User: The target is an SH3 domain-containing protein from Actinomycetes: MSVDRIEATGPAERAEEVAPGSEEAVTTTAATAVRYYPVAPGVRLNVRSGPGTQYNVVRILAEGARVPIYCQTPGTTVTGPYGTSNIWDNVSNGEYVADAYVYTGHDGYVASRCL
The starting nanobody is: QLQLVESGGGLVQAGGSMRLSCAASGFSFAHPVGWHRQAPGKQRELVAKIAGDYIKYDDSVKGRFTISRDNTKNTVYLQMNSLKVEDTAVYYCAAEKGYKIYSKYYWGQGTQVTVSS

Here is the predicted structure of the unmutated complex.
């Protein structure tokens, strides 16, 4: 029974998730700029080969990671620090993270659906 | 129809231990659940939060308090060890329904914890 993260036990970090909406929403303006979103503080987030907890973990993001979101798709429902959702974020070719661990500043999709 | 009921509070000597319980009805604990406390004259503050495999503690309680969940009883616990007088407060269980910036909090009635020196 795989869980979607290594375990955010104990490390507790500045934790005001009272929607600080870090001003990182300030995006770069370059034509090739990809918007990056922070992963919840203090967690090492699993990156999976598909949009669900049934897919293999292919790597683990370090604490403090920021990820791009290239597309989003529904998958396994996950409860994370930002709530419960079935949204999964494509963060690299063939690689997905649970949106419930990514602070996008929005309660829905922020990118196109994956094809 | 979502209801949260806290129990387990009371009077305890400093250095002692106490376990709080938060039982939910009207939904499973699929949502983030946390313990908050409000000391006299202070604002309510987060003590501990559990959301799936995610657990977070306020710095003032790390190493002393443990949040846990019993899925078979639909209950979240707060084990409080090495209690200090400054832990005296009304403790509230809260569930977060919603997602990201549109979350809504549902609160229990609160349970008094008093730590005497």
């Amino acid at each position: 029974m795989s869980v979607d993260r290594i375990e955010a036990t104990g490390p507790a970090e500045r934790a005001e998730e009272v929607a600080p909406g870090s001003e990182e929403a300030v995006t770069t303006t370059a034509a090739t700029a990809v918007r990056y979103y922070p992963v919840a503080p203090g967690v090492r987030l699993n990156v999976r080969s598909g949009p669900g907890t049934q897919y293999n973990v292919v790597r683990i993001l370090a604490e403090g990671a920021r990820v791009p979101i290239y597309c989003q798709t529904p998958g396994t429902t996950v409860t994370g620090p930002y709530g419960t959702s079935n949204i999964w974020d494509n963060v690299s070719n063939g690689e997905y993270v649970a949106d419930a661990y990514v602070y996008t500043g929005h309660d829905g999709y922020v990118a196109s659906r994956c094809l | 129809q979502l209801q949260l009921v806290e129990s387990g509070g009371g009077l305890v000597q400093a250095g002692g231990s106490m376990r709080l319980s938060c039982a939910a009805s009207g939904f499973s604990f699929a949502h983030p659940v946390g313990w908050h406390r409000q000391a006299p004259g202070k604002q309510r503050e987060l003590v501990a939060k559990i959301a799936g495999d995610y657990i977070k503690y306020d710095d003032s309680v790390k190493g002393r308090f443990t949040i846990s969940r019993d899925n078979t009883k639909n209950t979240v616990y707060l084990q409080m060890n090495s209690l200090k007088v400054e832990d005296t407060a009304v403790y509230y269980c809260a569930a977060e329904k919603g997602y990201k910036i549109y979350s809504k909090y549902y609160w229990g009635q609160g349970t008094q914890v008093t730590v005497s020196s």
How does it sit?

Model: All structures and binding outcomes here are computed, not measured. Numbering runs sequentially along each chain.

In CDR3, Y99 lies against target Y82 through S85, D99, A100 and D107. Binder K100 forms a salt bridge with target D99 and hydrogen bonds to target Y82, V102 and T104. From CDR1 and CDR2, A30, P32, K49, A51 and Y54 line the target's T79 to T84 loop.

User: What does E96M/S103R do?

Model: Predicted affinity is higher, and this becomes the parent, the design that further substitutions build on. Binder S103 only grazes target Y82, whereas the longer, positive arginine forms a salt bridge with target E16. Binder M96 makes little contact. The pose shifts, adding backbone hydrogen bonds from binder I101 and Y102 to target D107, so the bridge may be only part of the gain.

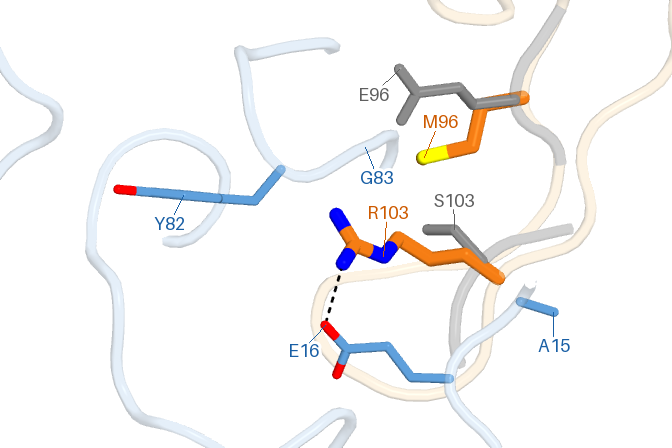
E96M/S103R near target E16, Y82 and G83, with old side chains gray, new ones orange and target residues blue. These views use one predicted model apiece and draw its polar contacts as dashes; the text counts only contacts that most of the models share.

User: And Y99P/R103S?

Model: It ranks far worse, so the parent stays. No reliable pose emerges. Proline probably cannot replace binder Y99's broad packing and hydrogen bonds to target D99 and A100, while serine lacks the charge to pair with target E16.

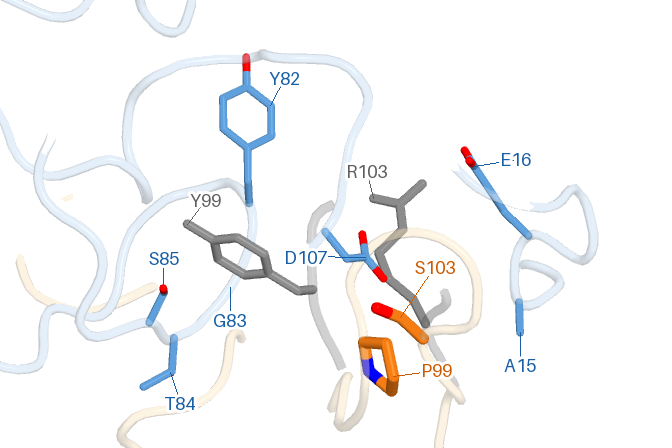
Y99P/R103S beside target E16, Y82 through S85 and D107.

User: What about G98Y/Y99D?

Model: The predicted effect is strongly negative, with no dependable placement. Tyrosine may crowd the spot where binder G98 skims target G83 and T84. Aspartate removes the ring at binder position 99 and may be repelled by target D99 and D107.

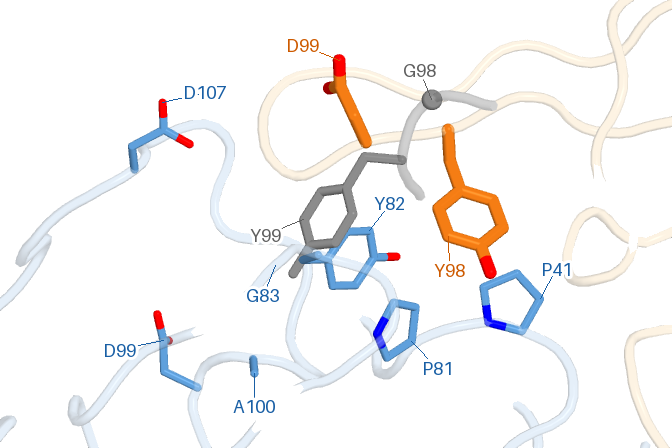
G98Y/Y99D with target Y82, G83, D99 and D107.

User: How does G52A/K100A fare?

Model: Predicted affinity is much lower, and the pose is uncertain. Binder G52 only brushes target T79, so the likelier cause is losing K100, whose salt bridge to target D99 and side-chain hydrogen bonds alanine cannot reproduce.

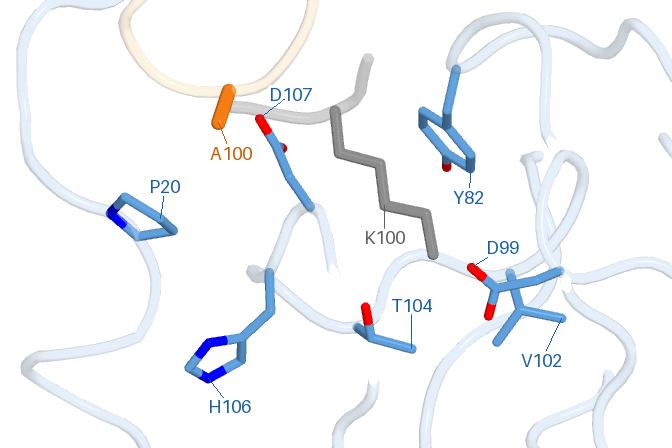
K100A among target Y82, D99, V102 and T104.

User: What happens with F29S/Y102S?

Model: The modelled interaction gets much stronger, making this the parent. Binder S102 keeps the backbone hydrogen bond to target D107 and adds another through its hydroxyl, a good partner for a carboxylate. Binder S29 lightly touches target T79, where phenylalanine has no stable contact. The pose shifts, and binder P32 leaves target T79. The added bond may help, but this round cannot separate the two serines.

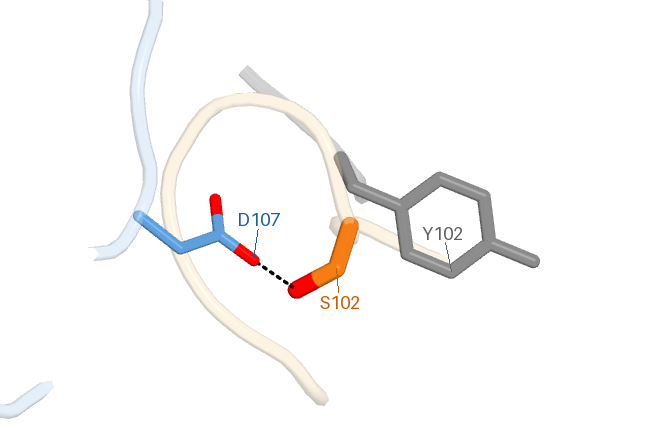
Y102S next to target D107.

User: And K100R/S102Y?

Model: This pair is predicted to be very harmful and is dropped. It has no trustworthy pose. Tyrosine gives up serine's extra bond to target D107, but earlier parents dock with it. That suggests arginine's broad tip fits poorly where lysine meets target D99, V102 and T104, despite the same charge.

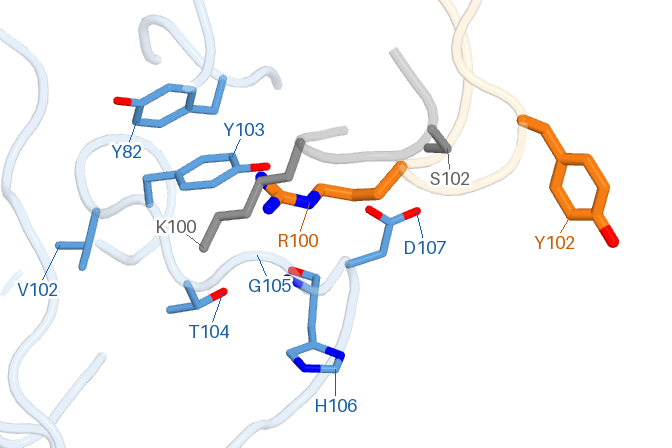
K100R/S102Y near target Y82, V102, T104 and D107.

User: What does K49R/D53H change?

Model: Predicted affinity is about the same, and the parent stays. Binder K49's salt bridge to target E13 and hydrogen bond to the target P81 backbone disappear. Binder position 53 stays marginal, brushing target D4 and now Y101. The lysine's contacts seem dispensable, unless histidine compensates.

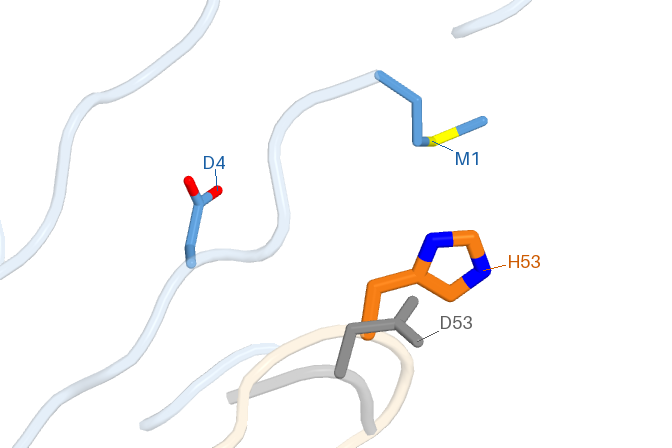
D53H beside target M1 and D4.

User: How about A30G/R103S?

Model: It ranks far worse and cannot be placed reliably. In this parent, binder A30 rests against target T84, and binder R103 now lies against target Y82. Shortening both side chains probably removes support from both spots.

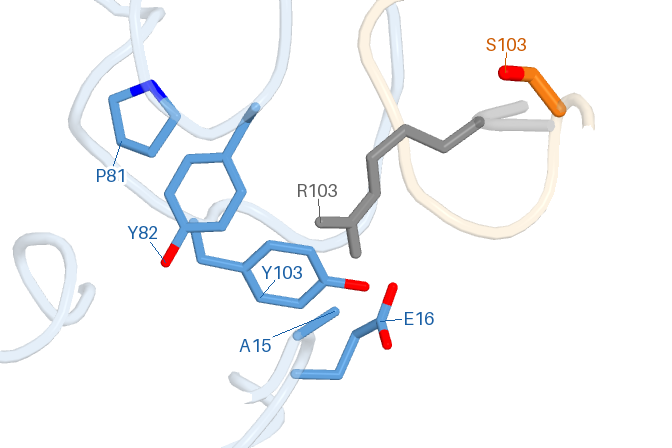
R103S with target E16, P81 and Y82.

User: And Y99R/R103I?

Model: Predicted affinity is far lower, with no convincing pose. Although target D99 and D107 are acidic, arginine may be a poor replacement for the tyrosine ring's packing. Branched isoleucine may also miss the contact binder R103 makes with target Y82.

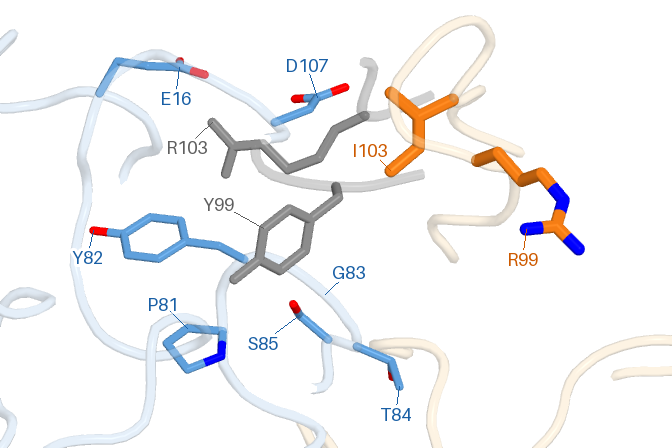
Y99R/R103I near target Y82 through S85 and D107.

User: What comes of Y54W/I101H?

Model: The modelled interaction gets weaker. Binder W54 keeps target P81 and Y101 but loses tyrosine's packing against target I6 and V43 and its hydrogen bond to target E13. Binder H101 retains the backbone bond to target D107 but loses target G105. The pose shifts, breaking binder K49's bond to target P81. Either new ring may fit less snugly.

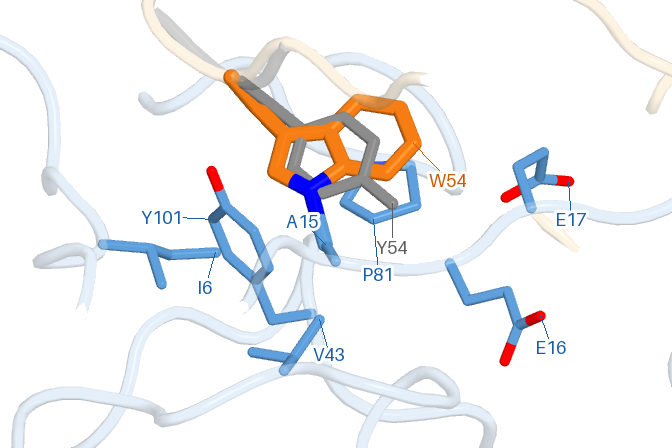
Y54W among target I6, V43, P81 and Y101.

User: What about D58P/M96E?

Model: It ranks better and becomes the parent. Binder P58 loses a faint contact with target A12, and the restored E96 only skims target P81, where methionine skims P81 through G83. These contacts do not explain the gain. Elsewhere, binder K56 gains a salt bridge with target E16, perhaps because proline restrains the nearby backbone.

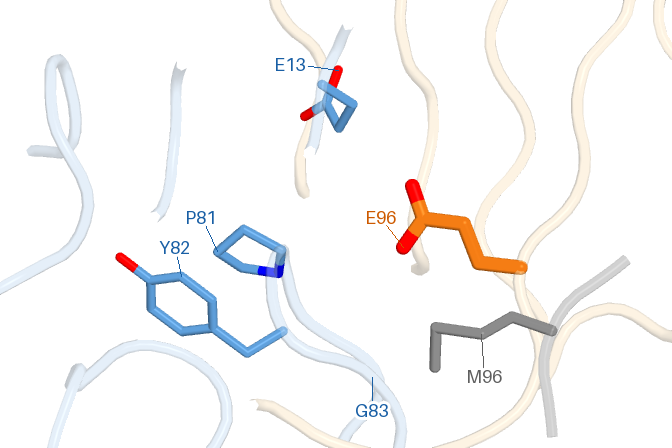
M96E beside target P81, Y82 and G83.

User: And A30G/Y105W?

Model: The predicted effect is strongly negative, so neither is kept. Binder G30 holds the backbone bond to target T84 but lacks alanine's methyl packing. Neither aromatic residue at binder position 105 makes a lasting contact. The pose shifts, separating binder P32 from target G83 and breaking binder K56's bridge, so some damage may be indirect.

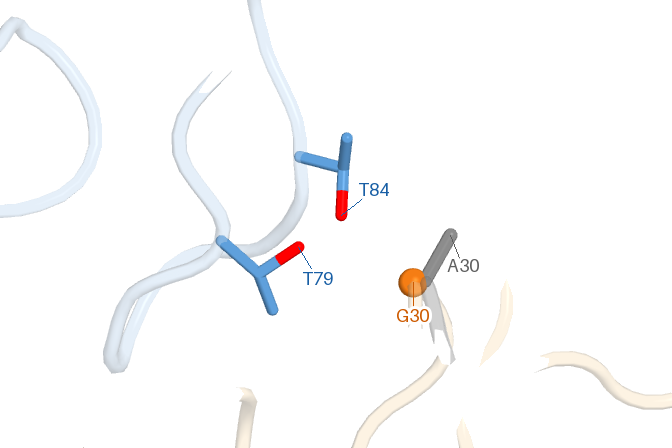
A30G near target T79 and T84.

User: How does K56H/Y99K do?

Model: Predicted affinity is lower. Binder H56 trades the bridge to target E16 for contact with target P41. Of tyrosine's wide network, binder K99 keeps only packing against target D107. In the shifted pose, binder K100 loses its backbone bond to target Y82 but gains one to D107, and binder Y54 picks up target A40 and P41, possibly softening the loss.

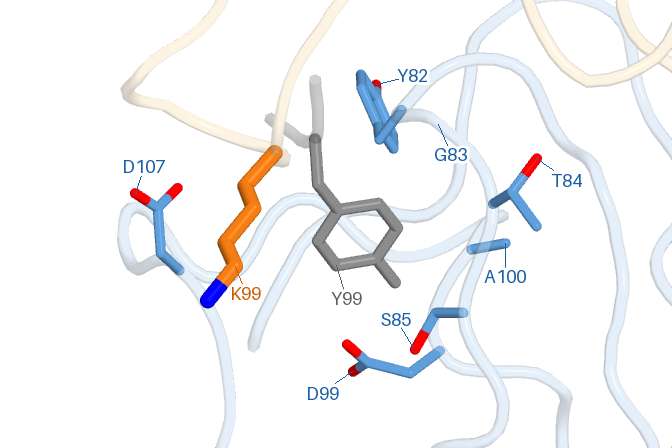
Y99K with target Y82 through S85, D99 and D107.

User: What does P32D/G98L do?

Model: It ranks far worse, leaving the pose unresolved. Binder P32 sits against target G83, and binder G98 grazes target Y82 and G83. Adding charge and bulk probably spoils that close approach to the loop.

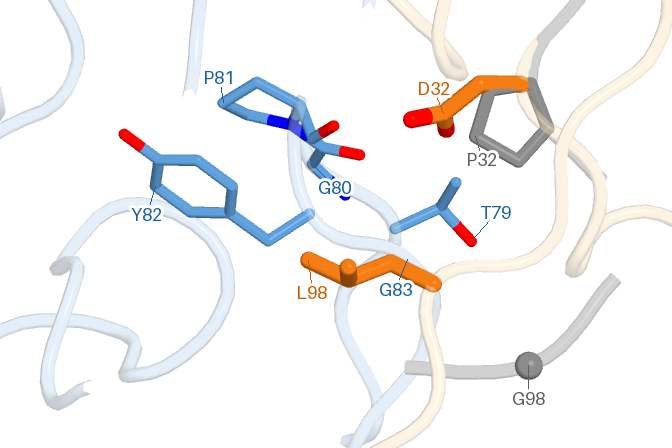
P32D/G98L along target T79 through G83.

User: And A30G/R103A?

Model: The modelled interaction gets weaker. Binder G30 again keeps its backbone bond but loses packing against target T84, while binder A103 no longer reaches target Y82. The pose moves and binder K56's bridge breaks. The contacts do not explain why this costs less than the other A30G pairs.

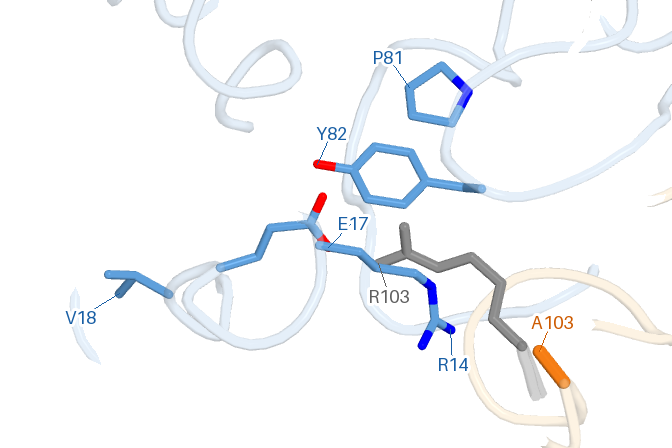
R103A near target E17, P81 and Y82.

User: What about Y99P/Y105K?

Model: The pair is predicted to be very harmful, with no credible pose. Binder Y105 has no stable target contact, so suspicion falls on Y99P, which removes the ring lying along target Y82 through S85 and constrains the CDR3 backbone.

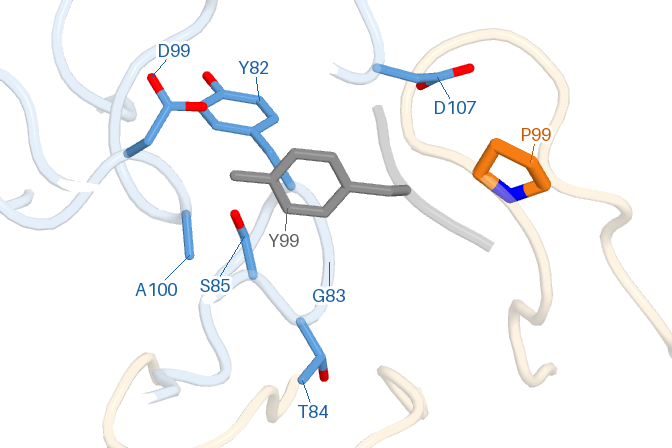
Y99P beside target Y82 through S85, D99 and A100.

User: How does Y54F/E96K fare?

Model: Predicted affinity is much lower, and placement is unreliable. Phenylalanine could in principle preserve binder Y54's packing against target V43, P81 and Y101, and binder E96 hardly meets target P81. The contacts leave this unexplained, though the charge reversal might disturb CDR3.

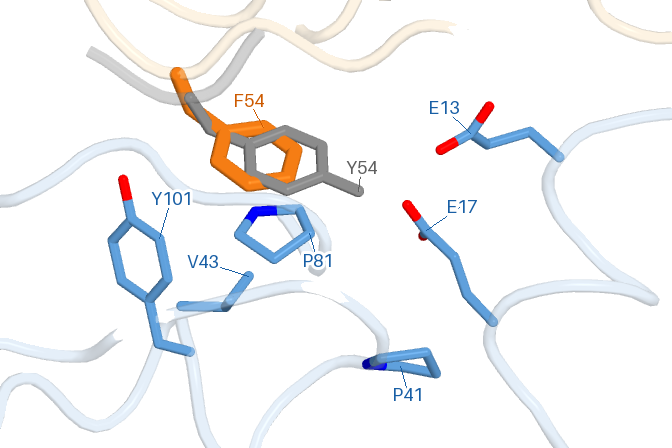
Y54F among target P41, V43, P81 and Y101.

User: And A30H/S102R?

Model: The predicted effect is negative. Binder H30 retains alanine's contacts with target T84, but binder P32 loses target G83. Binder R102 replaces serine's hydrogen bonds to target D107 with packing and a salt bridge. Close hydrogen bonding may suit that aspartate better, though histidine could share the blame.

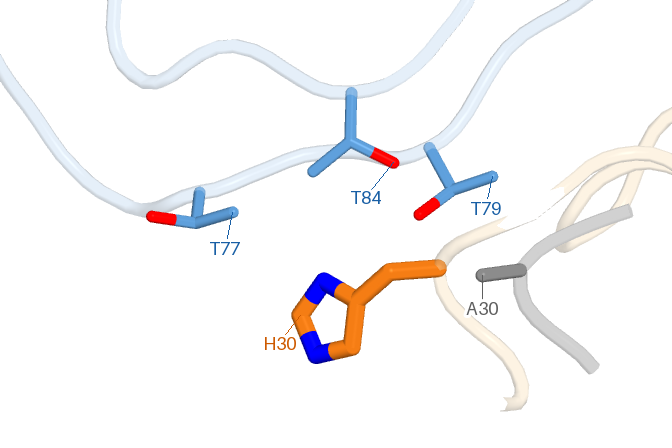
A30H near target T77, T79 and T84.

User: What happens with K56N/R103Y?

Model: The modelled interaction gets much weaker. Binder N56 loses the bridge to target E16, and binder Y103 rests against target G83 instead of Y82 as the pose shifts. Removing two positive charges probably suits this acidic surface poorly.

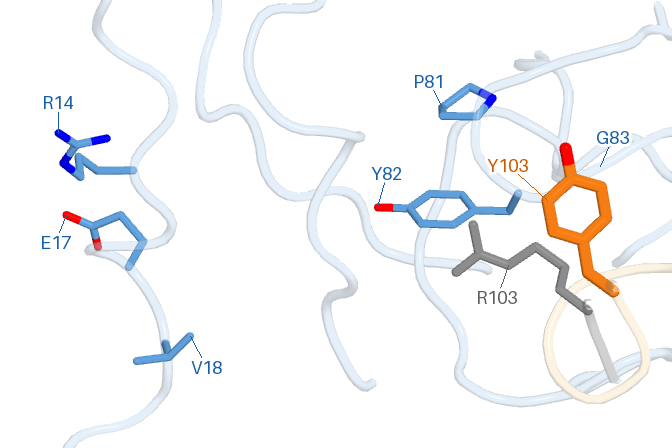
R103Y with target E17, Y82 and G83.

User: Which design ranks best overall?

Model: The parent from the D58P/M96E round, with predicted affinity far higher than the start. Its net substitutions are F29S/D58P/Y102S/S103R: QLQLVESGGGLVQAGGSMRLSCAASGFSSAHPVGWHRQAPGKQRELVAKIAGDYIKYPDSVKGRFTISRDNTKNTVYLQMNSLKVEDTAVYYCAAEKGYKISRKYYWGQGTQVTVSS

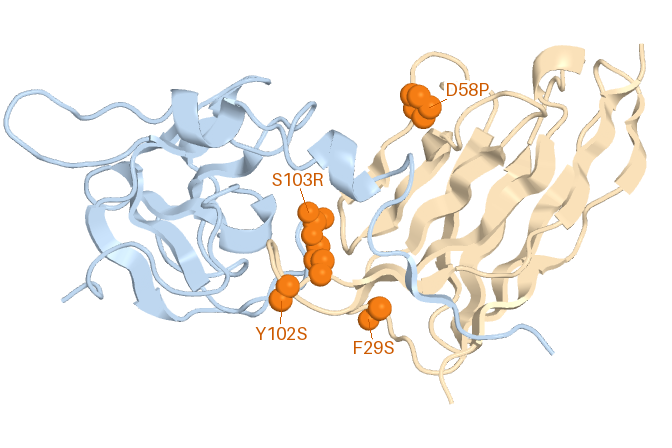
The final complex, with the target pale blue, the binder pale orange and side chains differing from the start as orange spheres.

User: What does this target want from a binder?

Model: The predictions favor a CDR3 built around Y99, whose ring covers the target's Y82 to S85 loop, and K100, whose slender, charged side chain pairs with target D99. Beside them, they favor I101 against target G105, a small hydroxyl at binder position 102 for target D107, and the long R103 against target Y82. Support comes from binder A30 and P32 on target T84 and G83, binder Y54 on target V43, P81 and Y101, and a positive binder K56 facing target E16.

They disfavor replacing binder Y99 or K100, even with arginine, as well as adding bulk at G98, trimming A30 to glycine or removing the charges of K56 and R103. Because every round pairs two substitutions, each single-position preference remains an inference.